Side-chain substitutions in a minibinder against gamma-soluble NSF attachment protein

The target is a gamma-soluble NSF attachment protein from Chloroflexota, or possibly one domain of it. Its sequence is: MNNVKPISLADQAKLEYEKGNFAVAARMFSQAAQAFTAAKDELKAAEMKNNQSVALLQSGNAKEALQVTEGTEEIFRQAGDLKRQAMAVGNRAAALEGLKQWREALAEYDRAASLFEQAGEGDMHSMVRKTAANLNLKLGRMTDSQMDVLDSLRLTEKPTFAQRILKFLLRIGIIR

The starting binder has 80 residues, with this sequence: SLEEIQREFAEYAETLSPSEREQLRRLALDYLEDQAENGPGLSPEQNEQRFRQFFEAVKRYFANGGKGFKFPMRRRFIIQ

This is the structural model for those sequences.
């Protein structure tokens, strides 16, 4: 019987992910999820499945990434963990985008943004809205995309390099 | 310096057609998204160098007739 601790598997998987070894990371996150399930830690198992889906997306396997997210949102919802619920929804949206299911992906991105806002997660809310704006731009939905990007950058309290470039691009008329 | 890059960029942008300026707008929005997420982890000098690299990629893109934009911008995924 394998007695490898689930948290050690999770830490190792994150290390492989940071190295860019996405297929290896996905396999190790899967093993961690199974180990947490065996330990009856349903929340940690769901967290590992969310991480697995991200690693699968990065390795180019959007179909499997979508399948792995099934049920994780409900687990976090029942636990009242709005942040992780939003993350599950956002990861599902990314998988749908990878499968070129554009309308479904946008709907899930919008849902994730709402959940992040409710959770008080301003940075993650901003990130998801920027992701949705980029997808809208690719689909030729320019008005919503422009406003999402600009709104996200304007909500940042401290000037960043990106904000300095945005101000410049507005000044020279490239972005309106 | 950033001011030098911005000056060069502004001068270059004035040479672009309306169609090319629209294409540049879309590339710039992608750059801004990448920069907002990945820029805080970089030094000021690294951020300036990435903006220079973006500008050079834009110039190559239009010199190639609006084809083959090559600037590494990775879509972010949510991980804990």
């Amino acid at each position: 019987m394998n007695n490898v601790k689930p948290i050690s598997l999770a830490d190792q998987a994150k290390l492989e992910y940071e190295k860019g070894n996405f297929a290896v990371a996905a396999r190790m996150f899967s093993q961690a999820a199974q180990a947490f399930t065996a330990a009856k830690d349903e929340l940690k198992a769901a967290e590992m499945k969310n991480n697995q889906s991200v690693a699968l997306l990065q390795s180019g396997n959007a179909k499997e990434a979508l399948q792995v997210t099934e049920g994780t949102e409900e687990i976090f919802r029942q636990a009242g963990d709005l942040k992780r619920q939003a993350m599950a929804v956002g990861n599902r949206a990314a998988a749908l985008e990878g499968l070129k299911q554009w309308r479904e992906a946008l709907a899930e991105y919008d849902r994730a943004a709402s959940l992040f806002e409710q959770a008080g997660e301003g940075d993650m809310h901003s990130m998801v809205r920027k992701t949705a704006a980029n997808l809208n731009l690719k689909l030729g939905r320019m008005t919503d995309s422009q406003m999402d990007v600009l709104d996200s950058l304007r909500l940042t309290e401290k000037p960043t390099f990106a904000q300095r470039i945005l101000k410049f691009l507005l000044r020279i008329g490239i972005i309106r | 310096s950033l001011e030098e890059i911005q000056r060069e960029f502004a001068e270059y942008a004035e040479t672009l057609s309306p169609s090319e300026r629209e294409q540049l707008r879309r590339l710039a929005l992608d750059y801004l998204e990448d920069q907002a997420e990945n820029g805080p982890g970089l030094s000021p000098e690294q951020n300036e160098q990435r903006f220079r690299q973006f500008f050079e990629a834009v110039k190559r893109y239009f010199a190639n007739g609006g084809k083959g934009f090559k600037f590494p911008m990775r879509r972010r995924f949510i991980i804990q």

The site has two main parts. Near the target's C-terminus, Phe161, Ile165, Phe168, Leu169 and Ile172 form a hydrophobic surface that meets the binder's three helices. Elsewhere, target helices bearing Tyr17, Asn51, Val54, Met87 and Met127 receive the binder's C-terminal tail.

All structures here are predicted, and every effect on binding is computed from them rather than measured. Each trial alters the reference, meaning the best design so far, and its substitutions are carried forward only if the variant comes out ahead.

Trial 1 puts glutamate in place of Gln35, and predicted binding weakens relative to the reference. The glutamine, in the binder's second helix, rests against target Phe161 and Ala162. The variant has no reliable pose, so its contacts are unknown. Glutamate has nearly the same shape as glutamine, which suggests that the trouble is a charge beside nonpolar side chains.

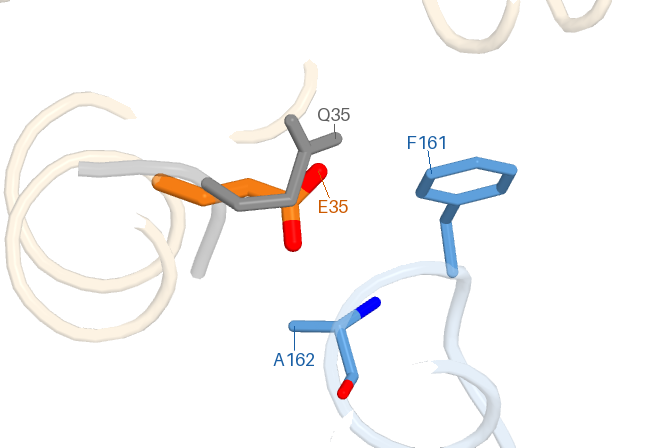
Glutamate in place of Gln35, overlaid on the earlier pose near target Phe161 and Ala162, with the old side chain gray, the new one orange and target residues blue. Throughout, dashed lines are the polar contacts of just the one model drawn; the text counts only contacts that most of the models share.

Should the binder carry leucine in place of both Phe51 and Phe77, as in trial 2, its affinity is expected to hold about steady. In the third helix, Leu51 keeps target Phe161 and Ile165 but not Phe168. In the tail, Leu77 keeps target Val54 and Gln58 but not Leu57 or Ala94. Binder Phe9 also loses its packing. New contacts, including a hydrogen bond from binder Arg74 to the backbone of target Glu18, may compensate.

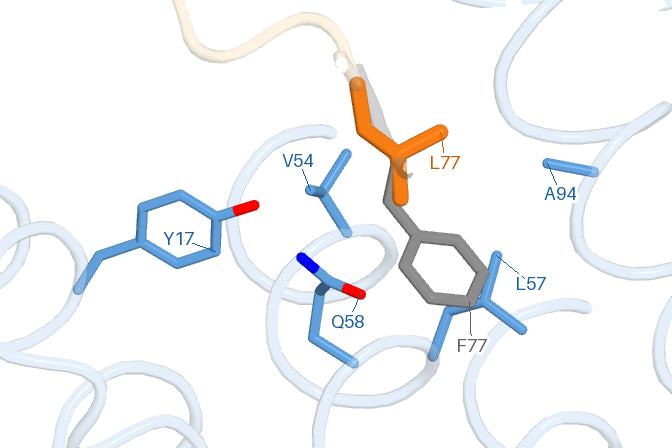
Leucine in place of Phe77, with target Val54, Leu57, Gln58 and Ala94.

In trial 3, the variant with alanine in place of Leu2 and phenylalanine in place of Leu32 is predicted to perform worse than the reference. Leu2, in the first helix, touches target Phe161, while Leu32, in the second, nestles among target Ala162, Ile165, Leu166 and Leu169. The variant cannot be placed with confidence. Lost packing at one position or crowding at the other could be responsible.

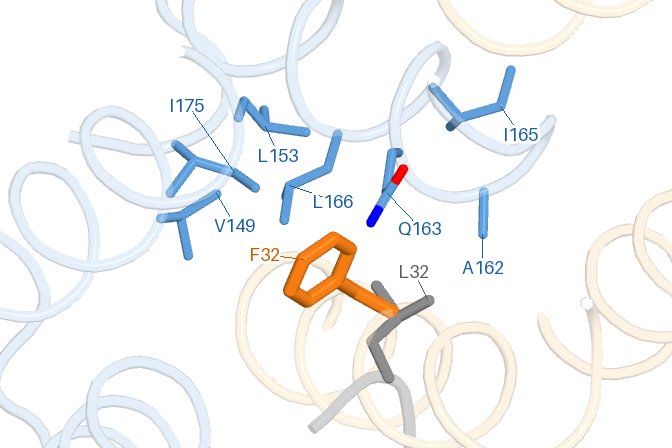
Phenylalanine in place of Leu32, with target Ala162, Ile165 and Leu166 among its neighbors.

What tryptophan in place of Leu29 does in trial 4 is leave predicted binding much as it was. This second-helix position keeps target Leu137 and Ile175, and the larger ring also reaches Val149. However, the salt bridge from binder Glu22 to target Arg176 disappears, perhaps cancelling the extra packing.

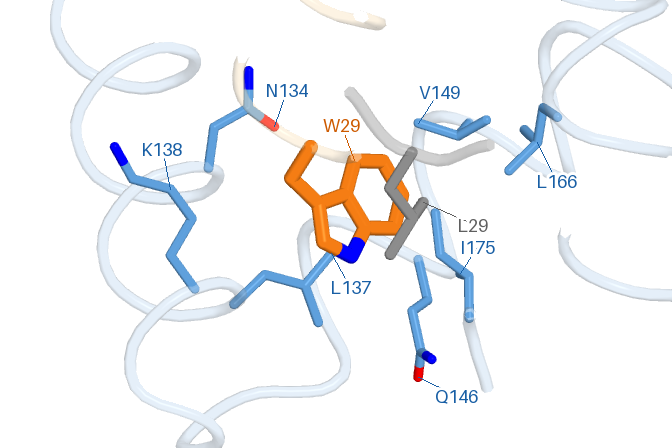
Tryptophan in place of Leu29, with target Leu137, Val149 and Ile175.

With glutamate in place of Asp30 and aspartate in place of Glu33 in trial 5, the modelled complex stays about as stable as before. Both sit in the second helix. Position 30, which only grazed target Asn134, now forms a salt bridge with target Lys138 but also approaches the like charge of Glu97. The shortened residue 33 retains only a glancing contact with target Asn134 and Lys130. Gains and costs appear to balance.

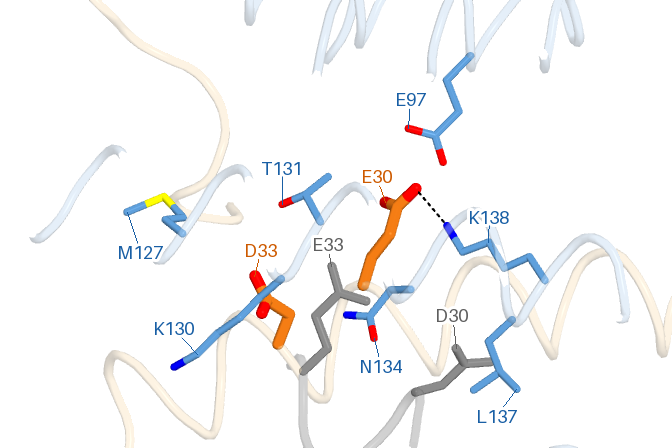
Glutamate in place of Asp30 and aspartate in place of Glu33, with target Glu97, Lys130, Asn134 and Lys138.

Trial 6 brings tyrosine in place of Gln35 and valine in place of Ile78, and the prediction is looser binding than the reference. Gln35 lies against target Phe161 and Ala162, and Ile78, in the tail, against target Met87, Phe116 and Met127. No dependable pose emerges. Tyrosine may be too bulky or valine too short, but the effects cannot be separated.

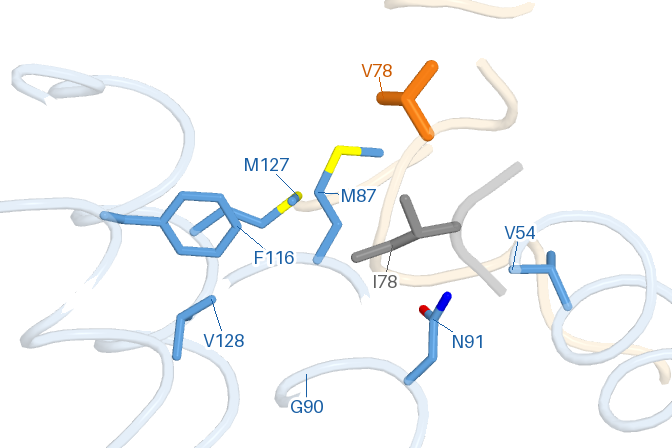
Valine in place of Ile78, with target Met87, Phe116 and Met127.

Trial 7 puts glutamine in place of Arg26 and arginine in place of Glu48, and predicted binding is essentially unchanged. Position 26, in the second helix, previously had no consistent partner and now touches target Lys138. Position 48, in the third, meets target Phe161 with either charge, plausibly through the side chain's hydrocarbon stem. Meanwhile, binder Glu22 loses its salt bridge, and binder Phe77 and Ile79 leave target Val54.

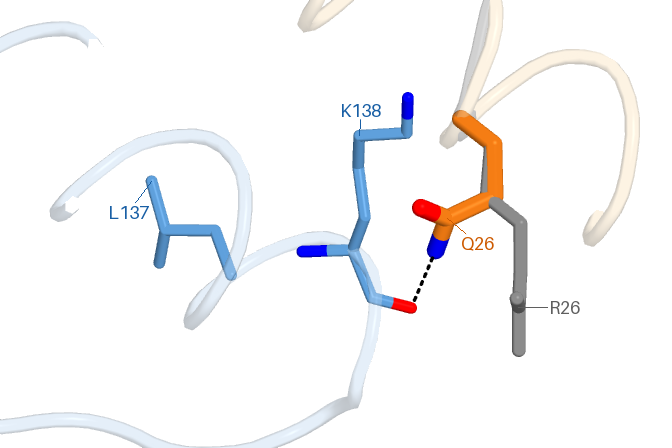
Glutamine in place of Arg26, with target Leu137 and Lys138.

Should the binder carry glutamate in place of Gln35 and arginine in place of Glu48, as in trial 8, its affinity is expected to fall. Both original residues touch target Phe161, and the variant's pose is uncertain. Glu35 was unfavorable alone and Arg48 was tolerated in trial 7, so the glutamate is the likelier cause.

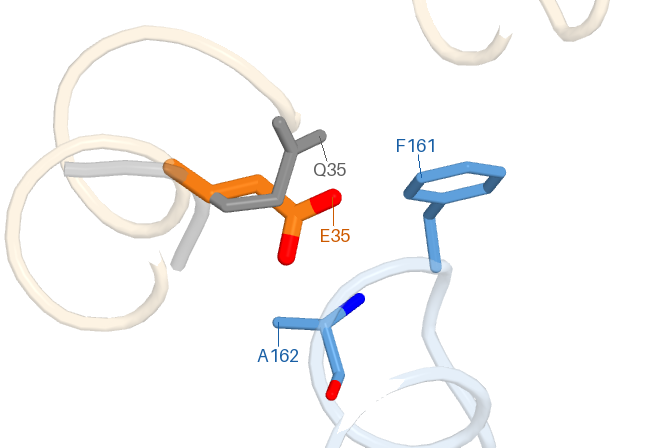
Glutamate in place of Gln35, overlaid on the earlier pose beside target Phe161 and Ala162.

In trial 9, the variant with methionine in place of Gln6 and tyrosine in place of Met73 is predicted to perform on par with the reference. Met6, in the first helix, keeps target Phe168 and adds Ile165. Tyr73, in the tail, merely brushes target Gln58, where methionine had no stable contact. Binder Arg25 comes away from target Ile175, possibly offsetting these additions.

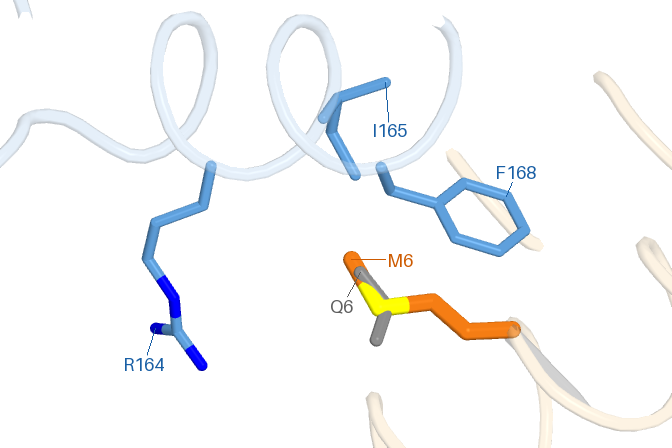
Methionine in place of Gln6, with target Arg164, Ile165 and Phe168.

What asparagine in place of Gly68 and phenylalanine in place of Arg76 do in trial 10 is boost predicted binding greatly. Arg76 hardly reached target Met127, but the pose shifts and binder Phe76 settles on target Val54, Leu57, Gln58 and Ala94, the patch that binder Phe77 had occupied. Phe77 moves to target Met87 and Gly90 and makes a backbone hydrogen bond with Asn50, while binder Ile78 and Ile79 give up some contacts.

Seating two adjacent aromatic rings probably buries more nonpolar surface. Loop position 68 goes from no regular contact to a faint one with target Gly60, so it seems less important, though neither substitution is tested alone. Both enter the new reference.

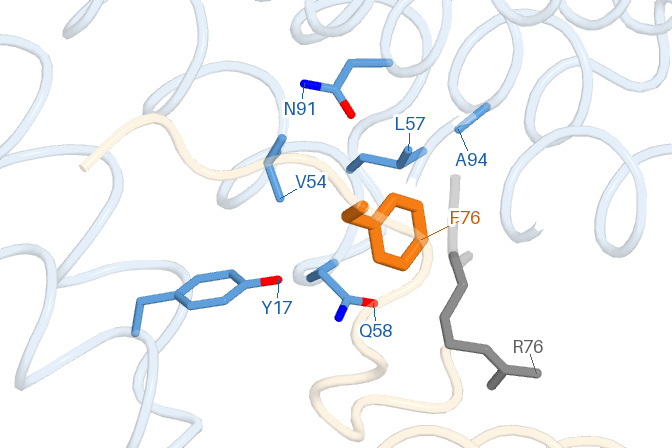
Phenylalanine in place of Arg76, with target Val54, Leu57, Gln58 and Ala94.

With arginine in place of Gln80 in trial 11, the modelled complex weakens. The binder's terminal glutamine makes a backbone hydrogen bond with target Lys14, which arginine scarcely touches. Repulsion between the two positive side chains may dislodge the end of the tail. A new hydrogen bond from binder Glu33 to target Ser145 evidently does not make up for it.

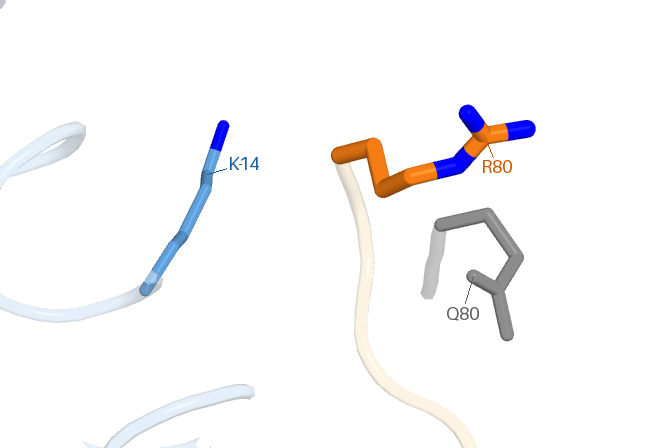
Arginine in place of Gln80, with target Lys14.

Trial 12 brings lysine in place of Arg26, and the prediction is looser binding than the reference. In the current pose, the arginine leans on target Met142, whereas lysine finds no lasting partner. The charge is conserved, so arginine's reach and flat guanidinium group may be what matters.

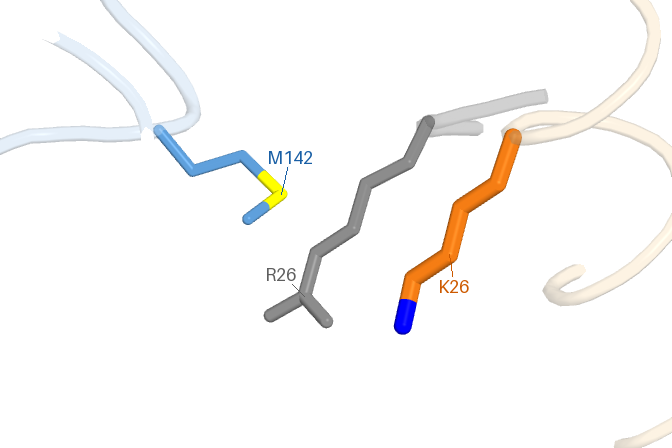
Lysine in place of Arg26, with target Met142.

Trial 13 puts methionine in place of Ala10, and predicted binding weakens sharply. The alanine, in the first helix, sits against target Phe168, but methionine meets target Ile172 instead. Binder Phe9 loses its packing on that isoleucine, binder Arg21 loses its hydrogen bond to the same residue's backbone, and binder Arg25 leaves target Ile174. Although contacts form elsewhere, the longer side chain seems to pry apart a closely fitted region.

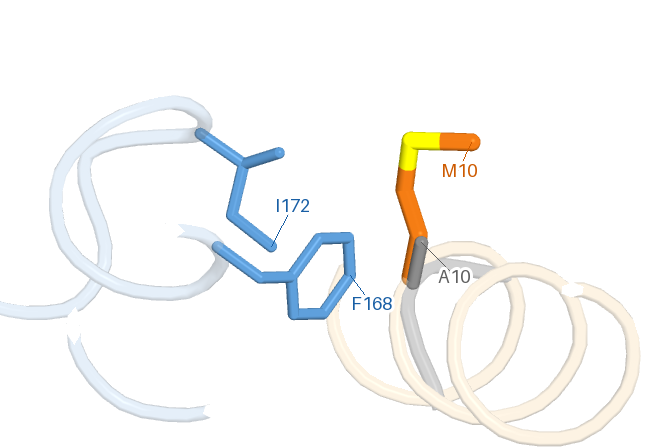
Methionine in place of Ala10, with target Phe168 and Ile172.

Should the binder carry glycine in place of Lys70, as in trial 14, its affinity is expected to rise. This loop lysine touches target Phe22 and Ser59, and glycine holds on to neither. A hydrogen bond from binder Glu33 to target Asn134 and a salt bridge from binder Glu37 to target Lys130 also vanish. The contacts do not explain the gain, though a more flexible backbone might help the tail settle. Gly70 joins the reference.

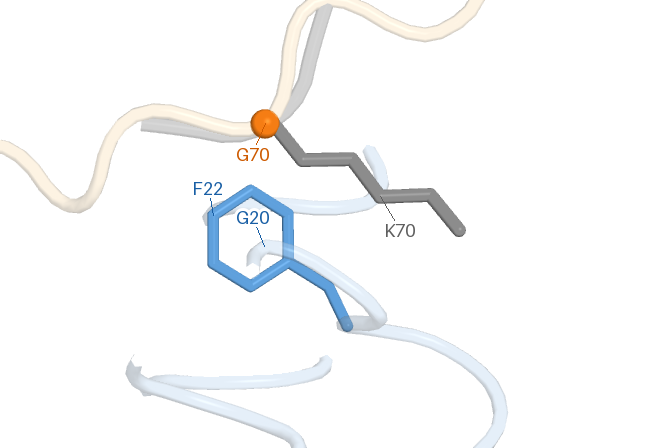
Glycine in place of Lys70, with target Gly20 and Phe22.

In trial 15, the variant with leucine in place of Phe77 is predicted to perform far worse than the reference. Phe77 now occupies a pocket lined by target Met87, Gly90, Asn91, Phe116, Met124, Met127 and Val128, with backbone hydrogen bonds to Asn50 and Asn91. Leucine lies on target Val54 and Gln58 instead. As the pose shifts, binder Phe76 moves toward the vacated pocket and binder Arg75 loses its salt bridge to target Glu97.

Leucine probably fills this pocket too poorly to hold the tail in position. The same substitution was tolerated within trial 2, when residue 77 sat elsewhere, so an earlier result may stop applying once a pose changes.

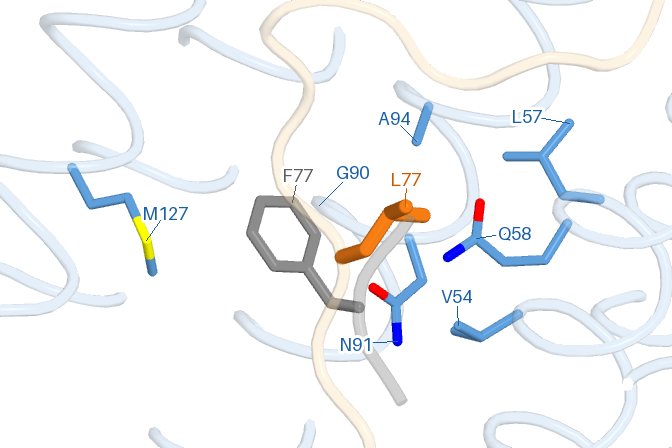
Leucine in place of Phe77, with target Val54, Gln58, Gly90, Asn91 and Met127.

What histidine in place of Phe71 does in trial 16 is reduce predicted binding. Neither residue at this loop position makes a persistent contact with the target, yet the pose shifts. Direct contacts offer no explanation, although phenylalanine might help shape the binder's own loop.

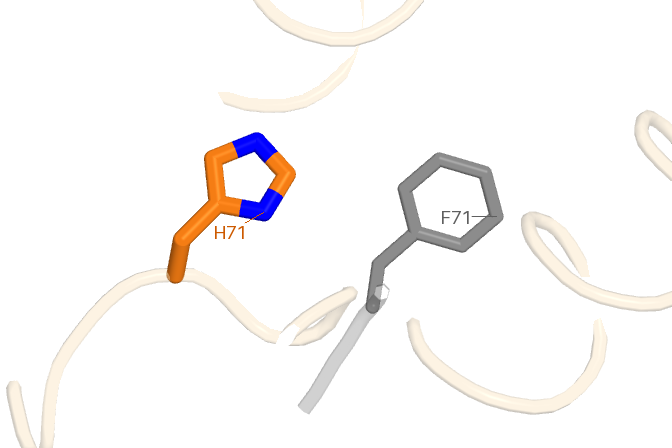
Histidine in place of Phe71, with no target residue near enough to be drawn.

With histidine in place of Ile78 in trial 17, the modelled complex weakens greatly. The isoleucine fits against target Tyr17, Asn51 and Val54. Histidine goes to target Met127, and binder Ile79 takes over the abandoned patch. Binder Phe76 loses target Val54 and Leu57, and the salt bridge of binder Arg75 breaks. A polar ring apparently cannot stand in for the branched aliphatic side chain, and the tail slips.

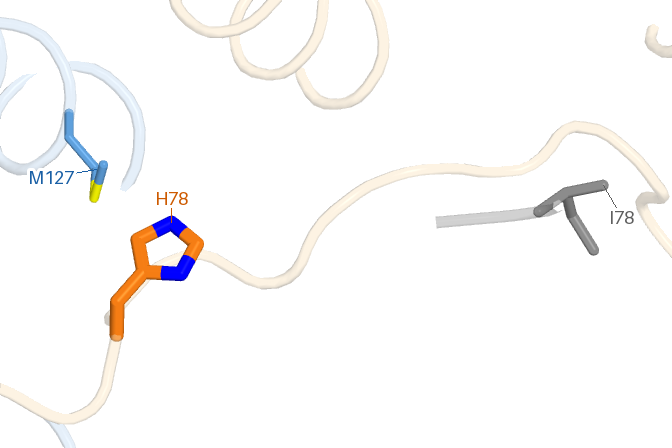
Histidine in place of Ile78, with target Met127.

Trial 18 brings tyrosine in place of Leu29 and leucine in place of Gln35, and the prediction is tighter binding than the reference. Tyr29 keeps the contact with target Ile175. Leu35 keeps target Phe161 and Ala162 and adds Ile165. Binder Met73 gains a backbone hydrogen bond to target Gln58, while binder Leu32 and Phe51 release target Ala162 and Phe161, respectively.

A medium-sized nonpolar residue plausibly suits the surface facing position 35 better than charged glutamate or bulky tyrosine, but neither substitution in this pair can take the credit alone. Both are kept.

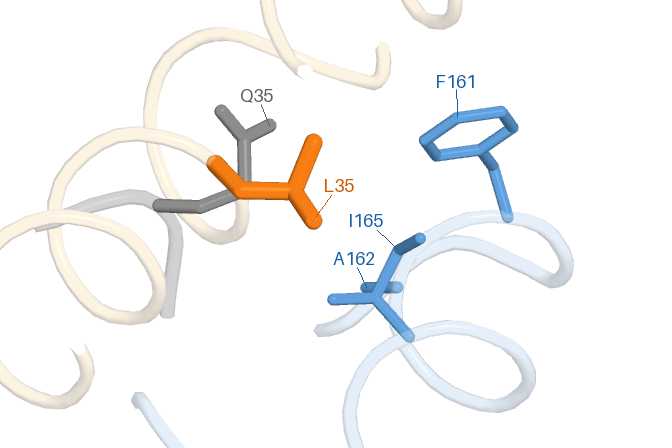
Leucine in place of Gln35, with target Phe161, Ala162 and Ile165.

The best design overall carries Tyr29, Leu35, Asn68, Gly70 and Phe76. It is predicted to bind far better than the starting binder, and its interface is modelled with confidence. Its sequence is: SLEEIQREFAEYAETLSPSEREQLRRLAYDYLEDLAENGPGLSPEQNEQRFRQFFEAVKRYFANGGKNFGFPMRRFFIIQ

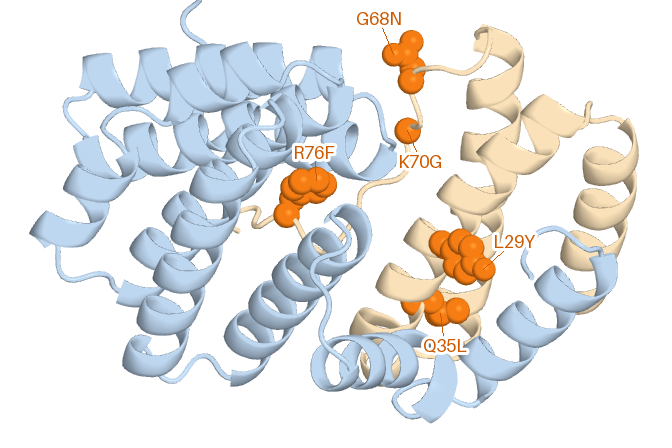
The whole final complex, with the target pale blue, the binder pale orange and the side chains that differ from the start as orange spheres.

In the binder's tail, the predictions favor a run of hydrophobic residues, each in its own site: phenylalanine at 76 on target Val54 and Leu57, phenylalanine at 77 in the pocket around target Met87 and Phe116, and isoleucine at 78 against target Tyr17. Backbone hydrogen bonds and the salt bridge from binder Arg75 to target Glu97 support this arrangement. In the preceding binder loop, they prefer glycine to lysine at 70 and phenylalanine to histidine at 71.

On the binder's helices, the predictions favor a closely fitted nonpolar face against the target stretch from Phe161 to Ile175, with aromatic rings at 9 and 51, leucines at 32 and 35, and a small residue at 10. Position 29 accepts a large ring. They disfavor a negative charge at 35, a long side chain at 10, lysine at 26 and arginine at 80. Once the tail is seated, they weigh heavily against shrinking residue 77 to leucine or putting a polar ring at 78.